The target is the 16S rRNA processing protein RimM from Streptococcus.

Target sequence: MAIIDDLMELYSNGWEASFDYNGQQCWVFPKSVNDIIVVIGEKEYQATSFGELISLEVDETTLIAIMDGLEVQYY

Starting binder: SINIRKFLYDHVSRIIDQSPGDPAHGFERIRVVIKFLLTRRPSEEDLKKLEYFKSKVDSFPESEEGLKEARKILEKVVQ

Predicted complex (target, then binder):
């Protein structure tokens, strides 16, 4: 819940987020309401809506599951 | 893959437009964009442009006047 609320604020404002996952730098960049770029180390993903962002699958888990256990920087 | 110059221009322009009331926050976000793009394996040409932009941004006051200077450098860098 807290992660989804934080992502909604990021999405609504077009702000950025970053975090470290398995020693790799990761990023969430809303370019527009229909174009959110997610980077997990060397892998790039795109979400075309907030719904797609919070459901985004990364490897064998989800973006939300990854972020929930991490110290995420919101800008 | 990410177009470095287009991403820099589009995203930093939006940050500058959003930031007159809070320039320090604007500069923090600009530095985050630069840091991100440096991780995306830029070409030698784009790397030089990013490092130049970074050095100029680091030299500016975090003020509305500094944001105006950042926009001028941004326009130059993305040519």
């Amino acid at each position: 819940m807290a992660i989804i609320d934080d992502l909604m604020e990021l999405y609504s404002n077009g702000w950025e987020a970053s975090f470290d996952y398995n020693g790799q730098q990761c990023w969430v960049f809303p370019k527009s309401v229909n174009d959110i770029i997610v980077v997990i180390g060397e892998k790039e993903y795109q979400a075309t809506s907030f719904g797609e962002l919070i459901s985004l699958e990364v490897d064998e888990t989800t973006l939300i599951a990854i972020m929930d256990g991490l110290e995420v920087q919101y800008y | 893959s990410i177009n470095i110059r287009k991403f820099l221009y589009d995203h930093v322009s939006r940050i500058i437009d959003q930031s007159p009331g809070d320039p320090a926050h604007g500069f923090e976000r600009i530095r985050v964009v630069i840091k991100f793009l440096l991780t995306r394996r830029p070409s030698e040409e784009d790397l030089k442009k990013l490092e130049y932009f970074k050095s100029k941004v680091d030299s500016f006051p975090e003020s509305e006047e500094g944001l105006k200077e950042a926009r001028k450098i941004l326009e130059k860098v993305v040519q």

All structures and binding effects here are computed estimates that await experimental confirmation.

## Mutant 1: p.Val33Leu

Binder Val33, on helix 2, only grazes target Phe29. The predicted verdict on p.Val33Leu is reduced binding, so the starting design remains the incumbent. Leucine rests against Phe29, but binder Val32 loses that ring and binder His25 loses target Trp15. The extra bulk may shift the helix.

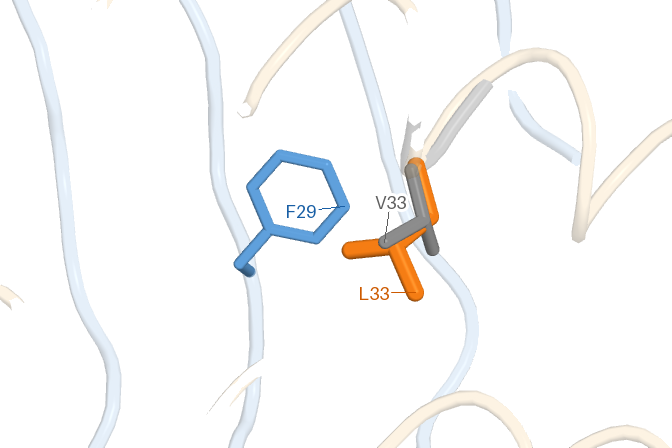
Binder p.Val33Leu is shown with the old side chain gray, the new one orange and target Phe29 blue. Here and below, any dashes link polar atoms that lie close in one sampled model; the description keeps to bonds found in a majority of the models.

## Mutant 2: p.Arg29Tyr, p.Phe36Ile

On binder helix 2, Arg29 hydrogen-bonds to the target's Gly14 backbone, lies against Trp15 and Tyr75, and forms a salt bridge with Glu16. Binder Phe36 covers target Trp27, Phe29 and Val39. This mutant is predicted to bind the target far worse. It cannot be placed reliably, and the two effects cannot be separated.

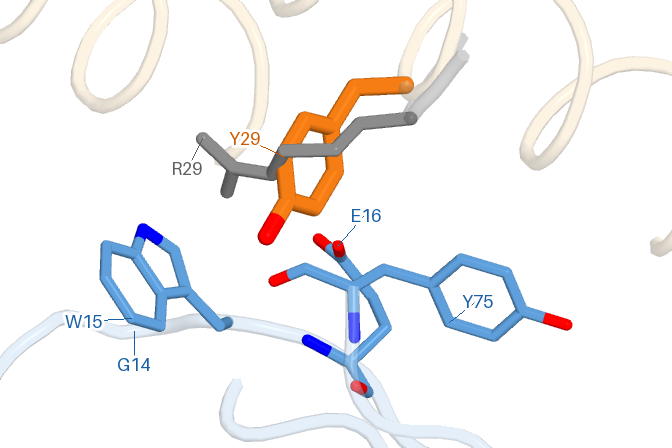
Binder p.Arg29Tyr is overlaid on the earlier pose beside target Gly14, Trp15, Glu16 and Tyr75.

## Mutant 3: p.His11Lys, p.Phe36Trp

Binder His11, on helix 1, hydrogen-bonds to target Glu16, while Phe36 covers the target's hydrophobic patch. Carrying both mutations, the binder is expected to bind far worse than the incumbent. Lysine pairs with Glu16 and tryptophan keeps the patch, but binder Arg14 loses target Gly14 and binder Lys35 loses target Trp27. Disturbed neighbors may explain the loss, though neither mutation is isolated.

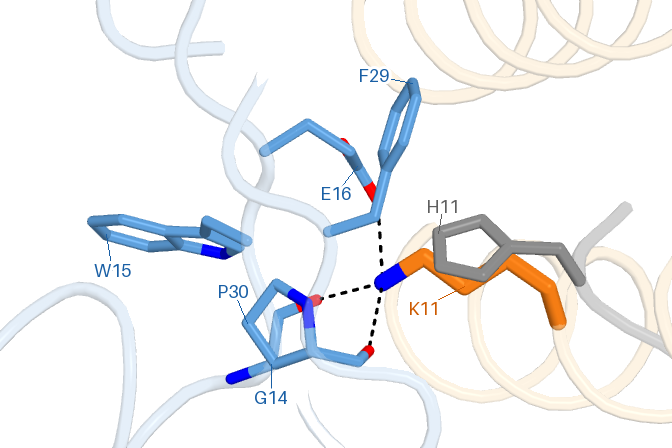
Binder p.His11Lys appears with target Gly14, Glu16 and Pro30.

## Mutant 4: p.Phe36Leu

Binder Phe36 spans target Trp27, Phe29 and Val39. The computed verdict on p.Phe36Leu is reduced binding. Leucine keeps both aromatic partners but misses Val39, suggesting that this patch rewards the reach and shape of a phenyl ring.

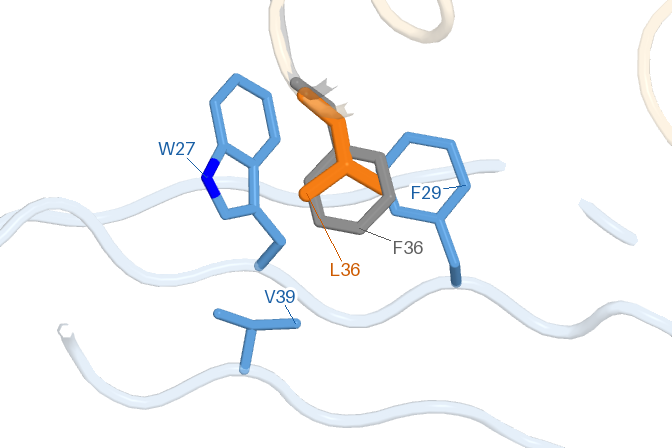
Binder p.Phe36Leu appears with target Trp27, Phe29 and Val39.

## Mutant 5: p.Arg29Ile, p.Arg41Met

Binder Arg29 engages target Gly14, Trp15, Glu16 and Tyr75, and the binder's loop residue Arg41 pairs with target Glu42. The prediction for this mutant is that it binds far worse. No dependable pose emerges. Both mutations remove a salt-bridging charge, a plausible cost against these glutamates.

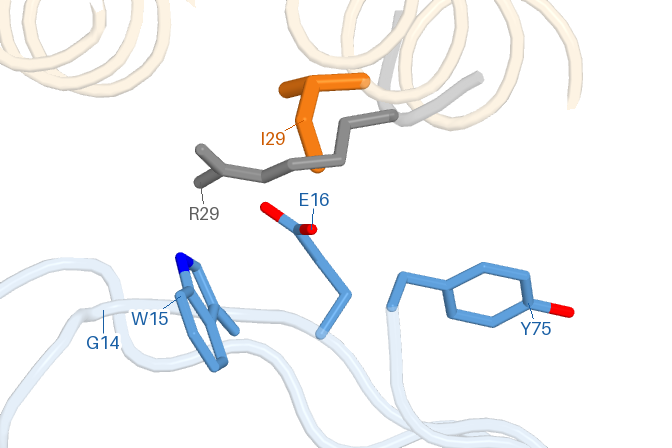
Binder p.Arg29Ile is overlaid on the earlier pose beside target Gly14, Trp15, Glu16 and Tyr75.

## Mutant 6: p.Arg31Asn

Binder Arg31, on helix 2, has no lasting contact with the target. Carrying p.Arg31Asn, the binder is predicted to bind like the incumbent, which is retained. Asparagine finds no partner either, consistent with a position outside the interface.

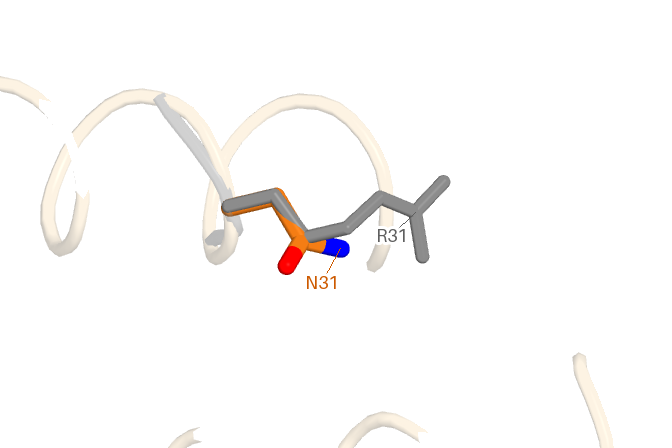
Binder p.Arg31Asn has no target residue near enough to draw.

## Mutant 7: p.Val32Ile, p.Phe36Leu

On binder helix 2, Val32 and Phe36 share target Trp27 and Phe29, and also reach target Tyr75 and Val39, respectively. The modelled verdict on this pair is greatly reduced binding. Isoleucine keeps valine's partners, leucine again misses Val39, and binder Arg29 loses Tyr75. The drop exceeds that of p.Phe36Leu alone, suggesting little room for growth at position 32.

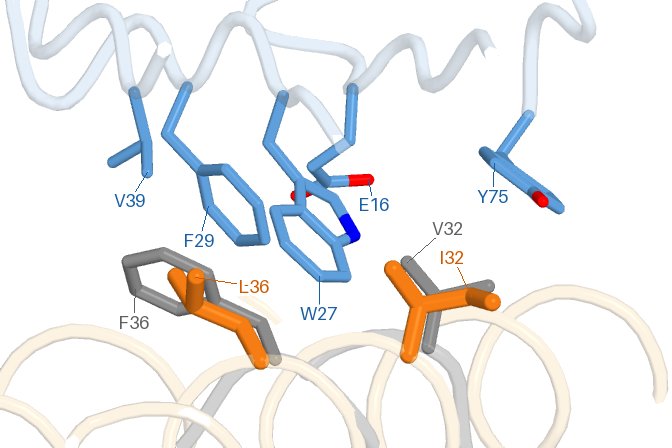
Binder p.Val32Ile and p.Phe36Leu appear with target Trp27, Phe29, Val39 and Tyr75.

## Mutant 8: p.Arg41Asn

From its loop, binder Arg41 forms a salt bridge with target Glu42. This mutant is expected to bind the target about the same, and is not adopted. Asparagine makes no persistent contact, so the bridge seems dispensable, as solvent-exposed ion pairs often are.

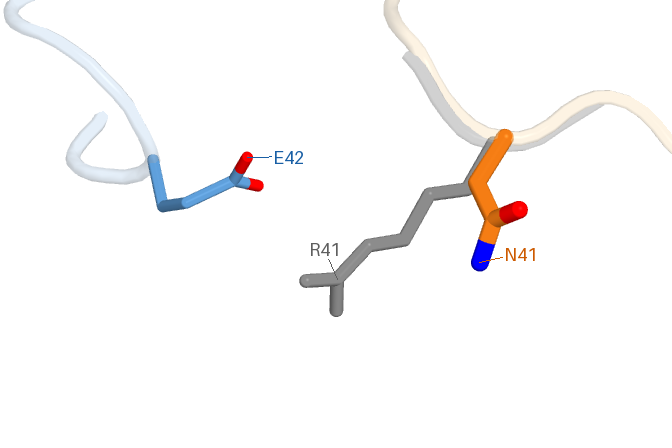
Binder p.Arg41Asn appears with target Glu42.

## Mutant 9: p.Val32Arg

Binder Val32 nestles among target Trp27, Phe29 and Tyr75. Carrying p.Val32Arg, the binder is predicted to bind far worse than the incumbent. Arginine hydrogen-bonds to target Gln73 and Tyr75 but leaves the other rings, while binder His25 and Arg29 lose target Trp15. A long, charged chain probably fits this aromatic cluster poorly.

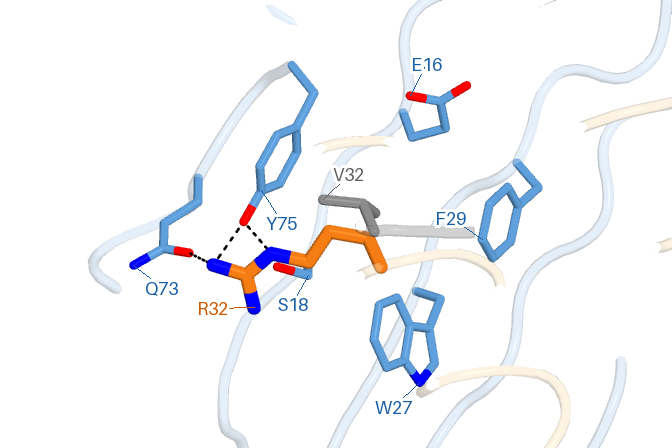
Binder p.Val32Arg appears with target Trp27, Phe29, Gln73 and Tyr75.

## Mutant 10: p.Val32Tyr

Tyrosine replaces binder Val32 against the same target rings. The computed verdict is greatly reduced binding. It touches target Trp27 and hydrogen-bonds to Tyr75 but misses Phe29, and binder His25 loses target Trp15. Size, which tyrosine shares with arginine, is the likely problem.

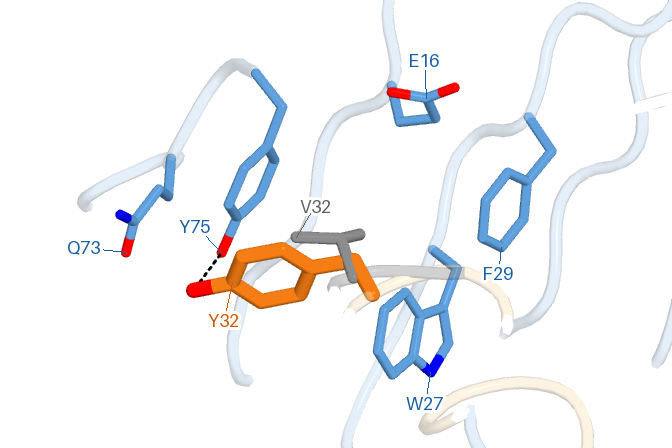
Binder p.Val32Tyr appears with target Trp27, Phe29 and Tyr75.

## Mutant 11: p.His11Val

Binder His11 hydrogen-bonds to target Glu16. As modelled, the p.His11Val mutant binds the target worse. Valine only brushes target Glu16 and Lys31, and seems too short to replace the lost bond with useful packing.

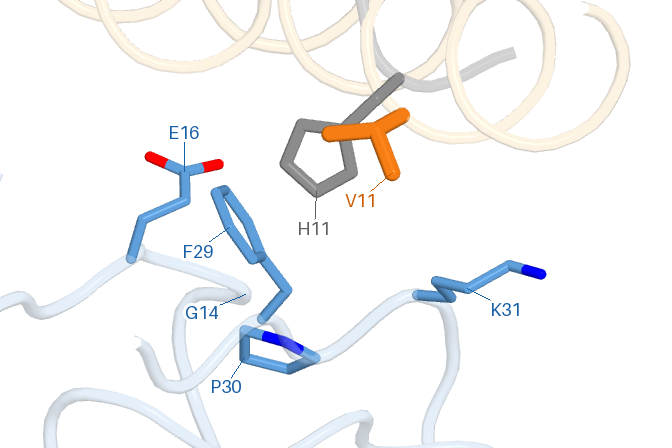
Binder p.His11Val appears with target Glu16 and Lys31.

## Mutant 12: p.Gln18Arg

Binder Gln18, on helix 1, just reaches target Asn13. Carrying p.Gln18Arg, the binder is expected to bind worse than the incumbent. Arginine bonds to the Asn13 backbone, but binder Arg14 and His25 lose their packing against target Gly14 and Trp15, respectively. Those losses may outweigh the new bond.

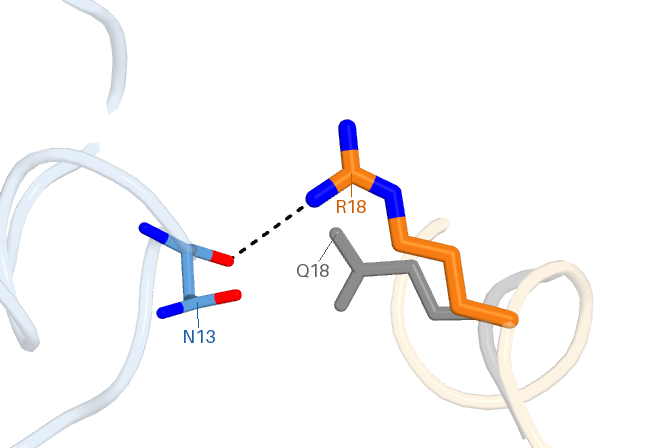
Binder p.Gln18Arg appears with target Asn13.

## Mutant 13: p.His25Lys

Binder His25, on helix 2, lies against target Trp15 and Tyr75 and hydrogen-bonds to the latter's backbone. The predicted verdict on p.His25Lys is reduced binding. Lysine retains only the Tyr75 packing, and its charge apparently cannot make up for the rest.

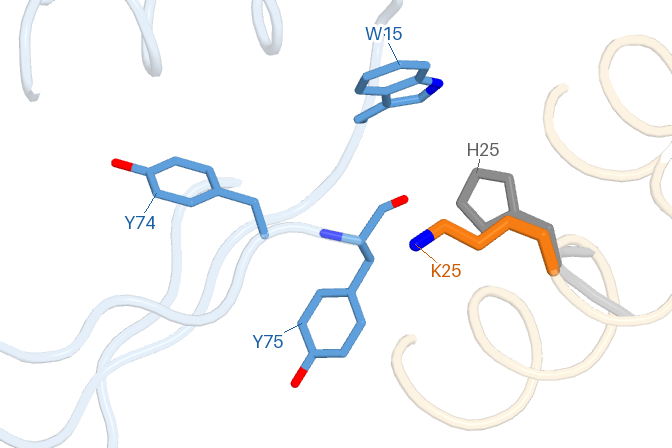
Binder p.His25Lys appears with target Trp15, Tyr74 and Tyr75.

## Mutant 14: p.Arg29Gln

Binder Arg29 links target Gly14, Trp15, Glu16 and Tyr75. This mutant is computed to bind the target worse. Glutamine touches Glu16 and bonds to the Tyr75 backbone, but gives up the salt bridge, Gly14 and Trp15. Arginine's charge and reach probably both matter.

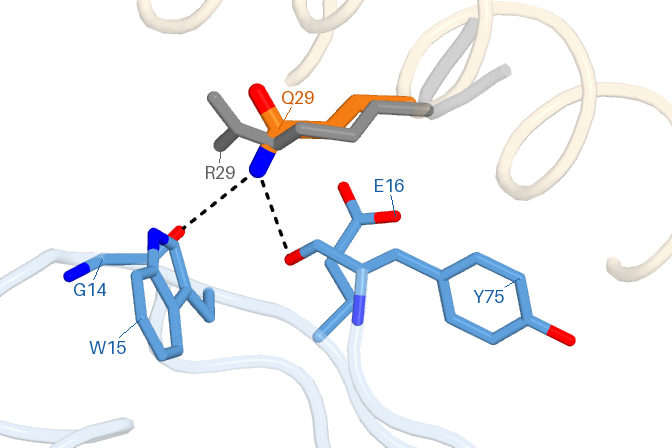
Binder p.Arg29Gln appears with target Gly14, Trp15, Glu16 and Tyr75.

## Mutant 15: p.His25Arg

Binder His25 contacts target Trp15 and Tyr75. Carrying p.His25Arg, the binder is predicted to bind better than the incumbent and replaces it. Arginine gives up packing against Tyr75 but, unlike lysine, keeps Trp15 and the Tyr75 backbone bond. Its flat guanidinium group may suit lying against a ring while donating a hydrogen bond.

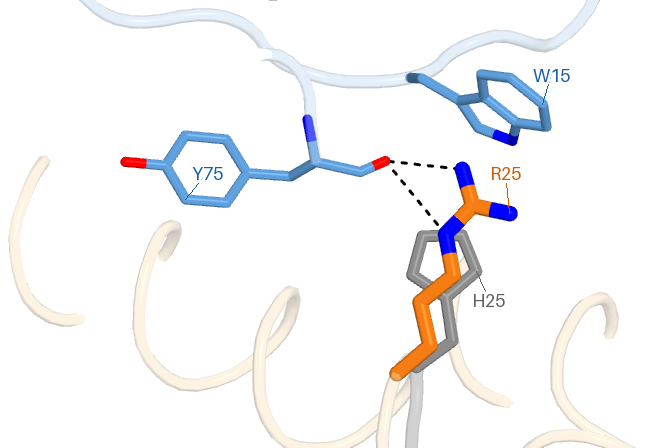
Binder p.His25Arg appears with target Trp15 and Tyr75.

## Mutant 16: p.Arg29Leu, p.Arg40Tyr

Binder Arg29 holds its network around target Glu16, while the binder's loop residue Arg40 pairs with target Glu44. The modelled verdict on these mutations is greatly reduced binding. The pose is too uncertain to interpret, though neither replacement can form a salt bridge.

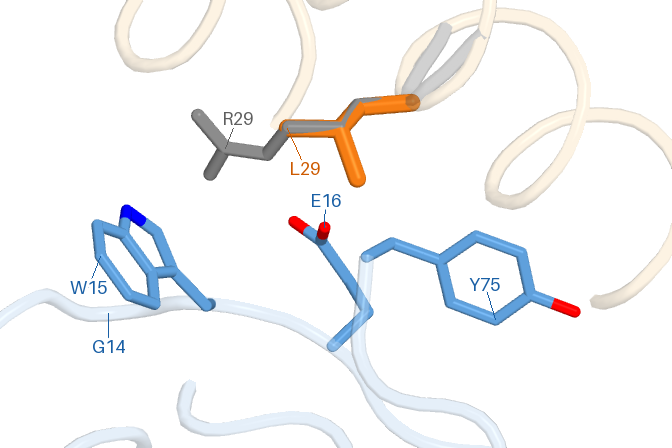
Binder p.Arg29Leu is overlaid on the earlier pose beside target Gly14, Trp15, Glu16 and Tyr75.

## Mutant 17: p.His11Gln, p.Glu28Val

In the incumbent, His11 bonds to target Glu16 and touches Phe29, while binder Glu28, on helix 2, leans on target Tyr75. This mutant is expected to bind the target better and becomes the incumbent. Glutamine meets target Lys31, valine keeps Tyr75, and binder Arg14 gains a salt bridge with Glu16. That bridge or a less polar neighbor for Tyr75 could help, but neither mutation can be credited alone.

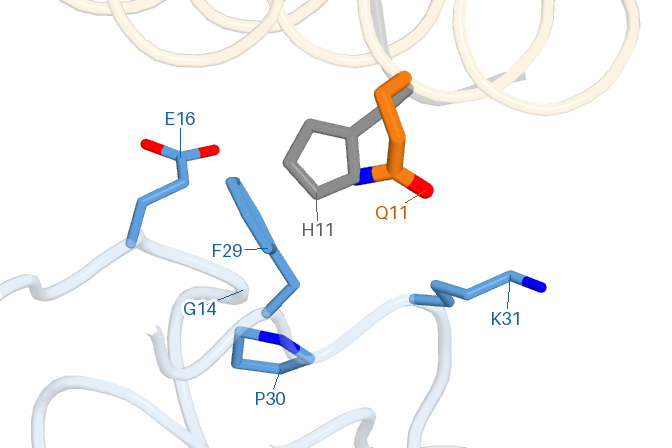
Binder p.His11Gln appears with target Glu16, Phe29 and Lys31.

## Mutant 18: p.Lys35Gly

Binder Lys35, on helix 2, rests on target Trp27. Carrying p.Lys35Gly, the binder is predicted to bind better than the incumbent, and the mutation is kept. Glycine has no stable partner, and Trp27 now meets binder Thr39 while losing binder Val32. Removing the side chain may let the helix settle differently, though the contacts do not clearly explain the gain.

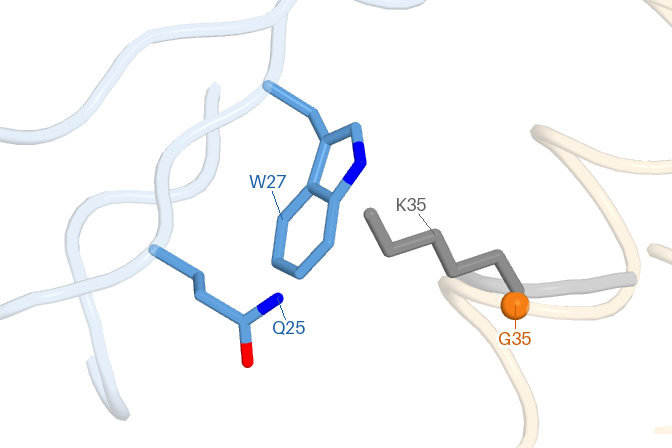
Binder p.Lys35Gly appears with target Gln25 and Trp27.

## Mutant 19: p.Val32Tyr

Binder Val32 now touches only target Tyr75. The computed verdict on p.Val32Tyr in this background is greatly reduced binding. Tyrosine adds contacts with target Glu16, Ala17, Ser18, Trp27 and Phe29, but binder Arg14, Gln18 and Val28 each lose an interaction. Its bulk again appears to unsettle the wider interface.

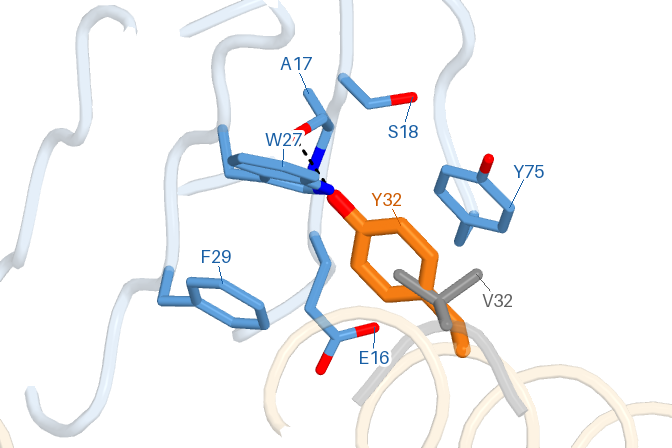
Binder p.Val32Tyr appears with target Glu16, Ala17, Ser18, Trp27, Phe29 and Tyr75.

## What the predictions favor

The best design carries p.His11Gln, p.His25Arg, p.Glu28Val and p.Lys35Gly. It is predicted to bind far better than the start, with a confidently modelled interface.

Final binder: SINIRKFLYDQVSRIIDQSPGDPARGFVRIRVVIGFLLTRRPSEEDLKKLEYFKSKVDSFPESEEGLKEARKILEKVVQ

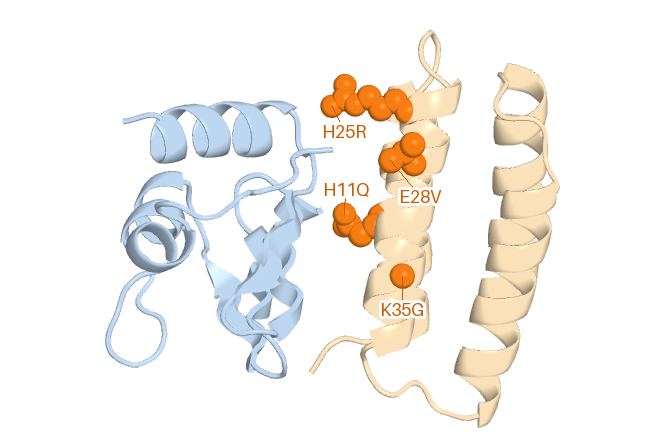
The final complex shows the target in pale blue, the binder in pale orange and the changed side chains as orange spheres.

The predictions favor arginines around the target's Gly14 to Glu16 loop. Binder Arg14 and Arg29 both engage target Gly14 and Glu16, while binder Arg25 joins target Trp15 to the Tyr75 backbone in a way lysine does not. Hydrophobic packing is best served by binder Phe36 over target Trp27, Phe29 and Val39, with a compact valine at binder position 32.

Elsewhere on the binder, the models favor glycine over lysine at 35, and Gln11 together with Val28. Positions 31 and 41 tolerate asparagine. The predictions argue against enlarging Val32 or Val33, replacing Arg29 or Phe36, putting valine at 11, and gaining a local contact at the expense of established ones.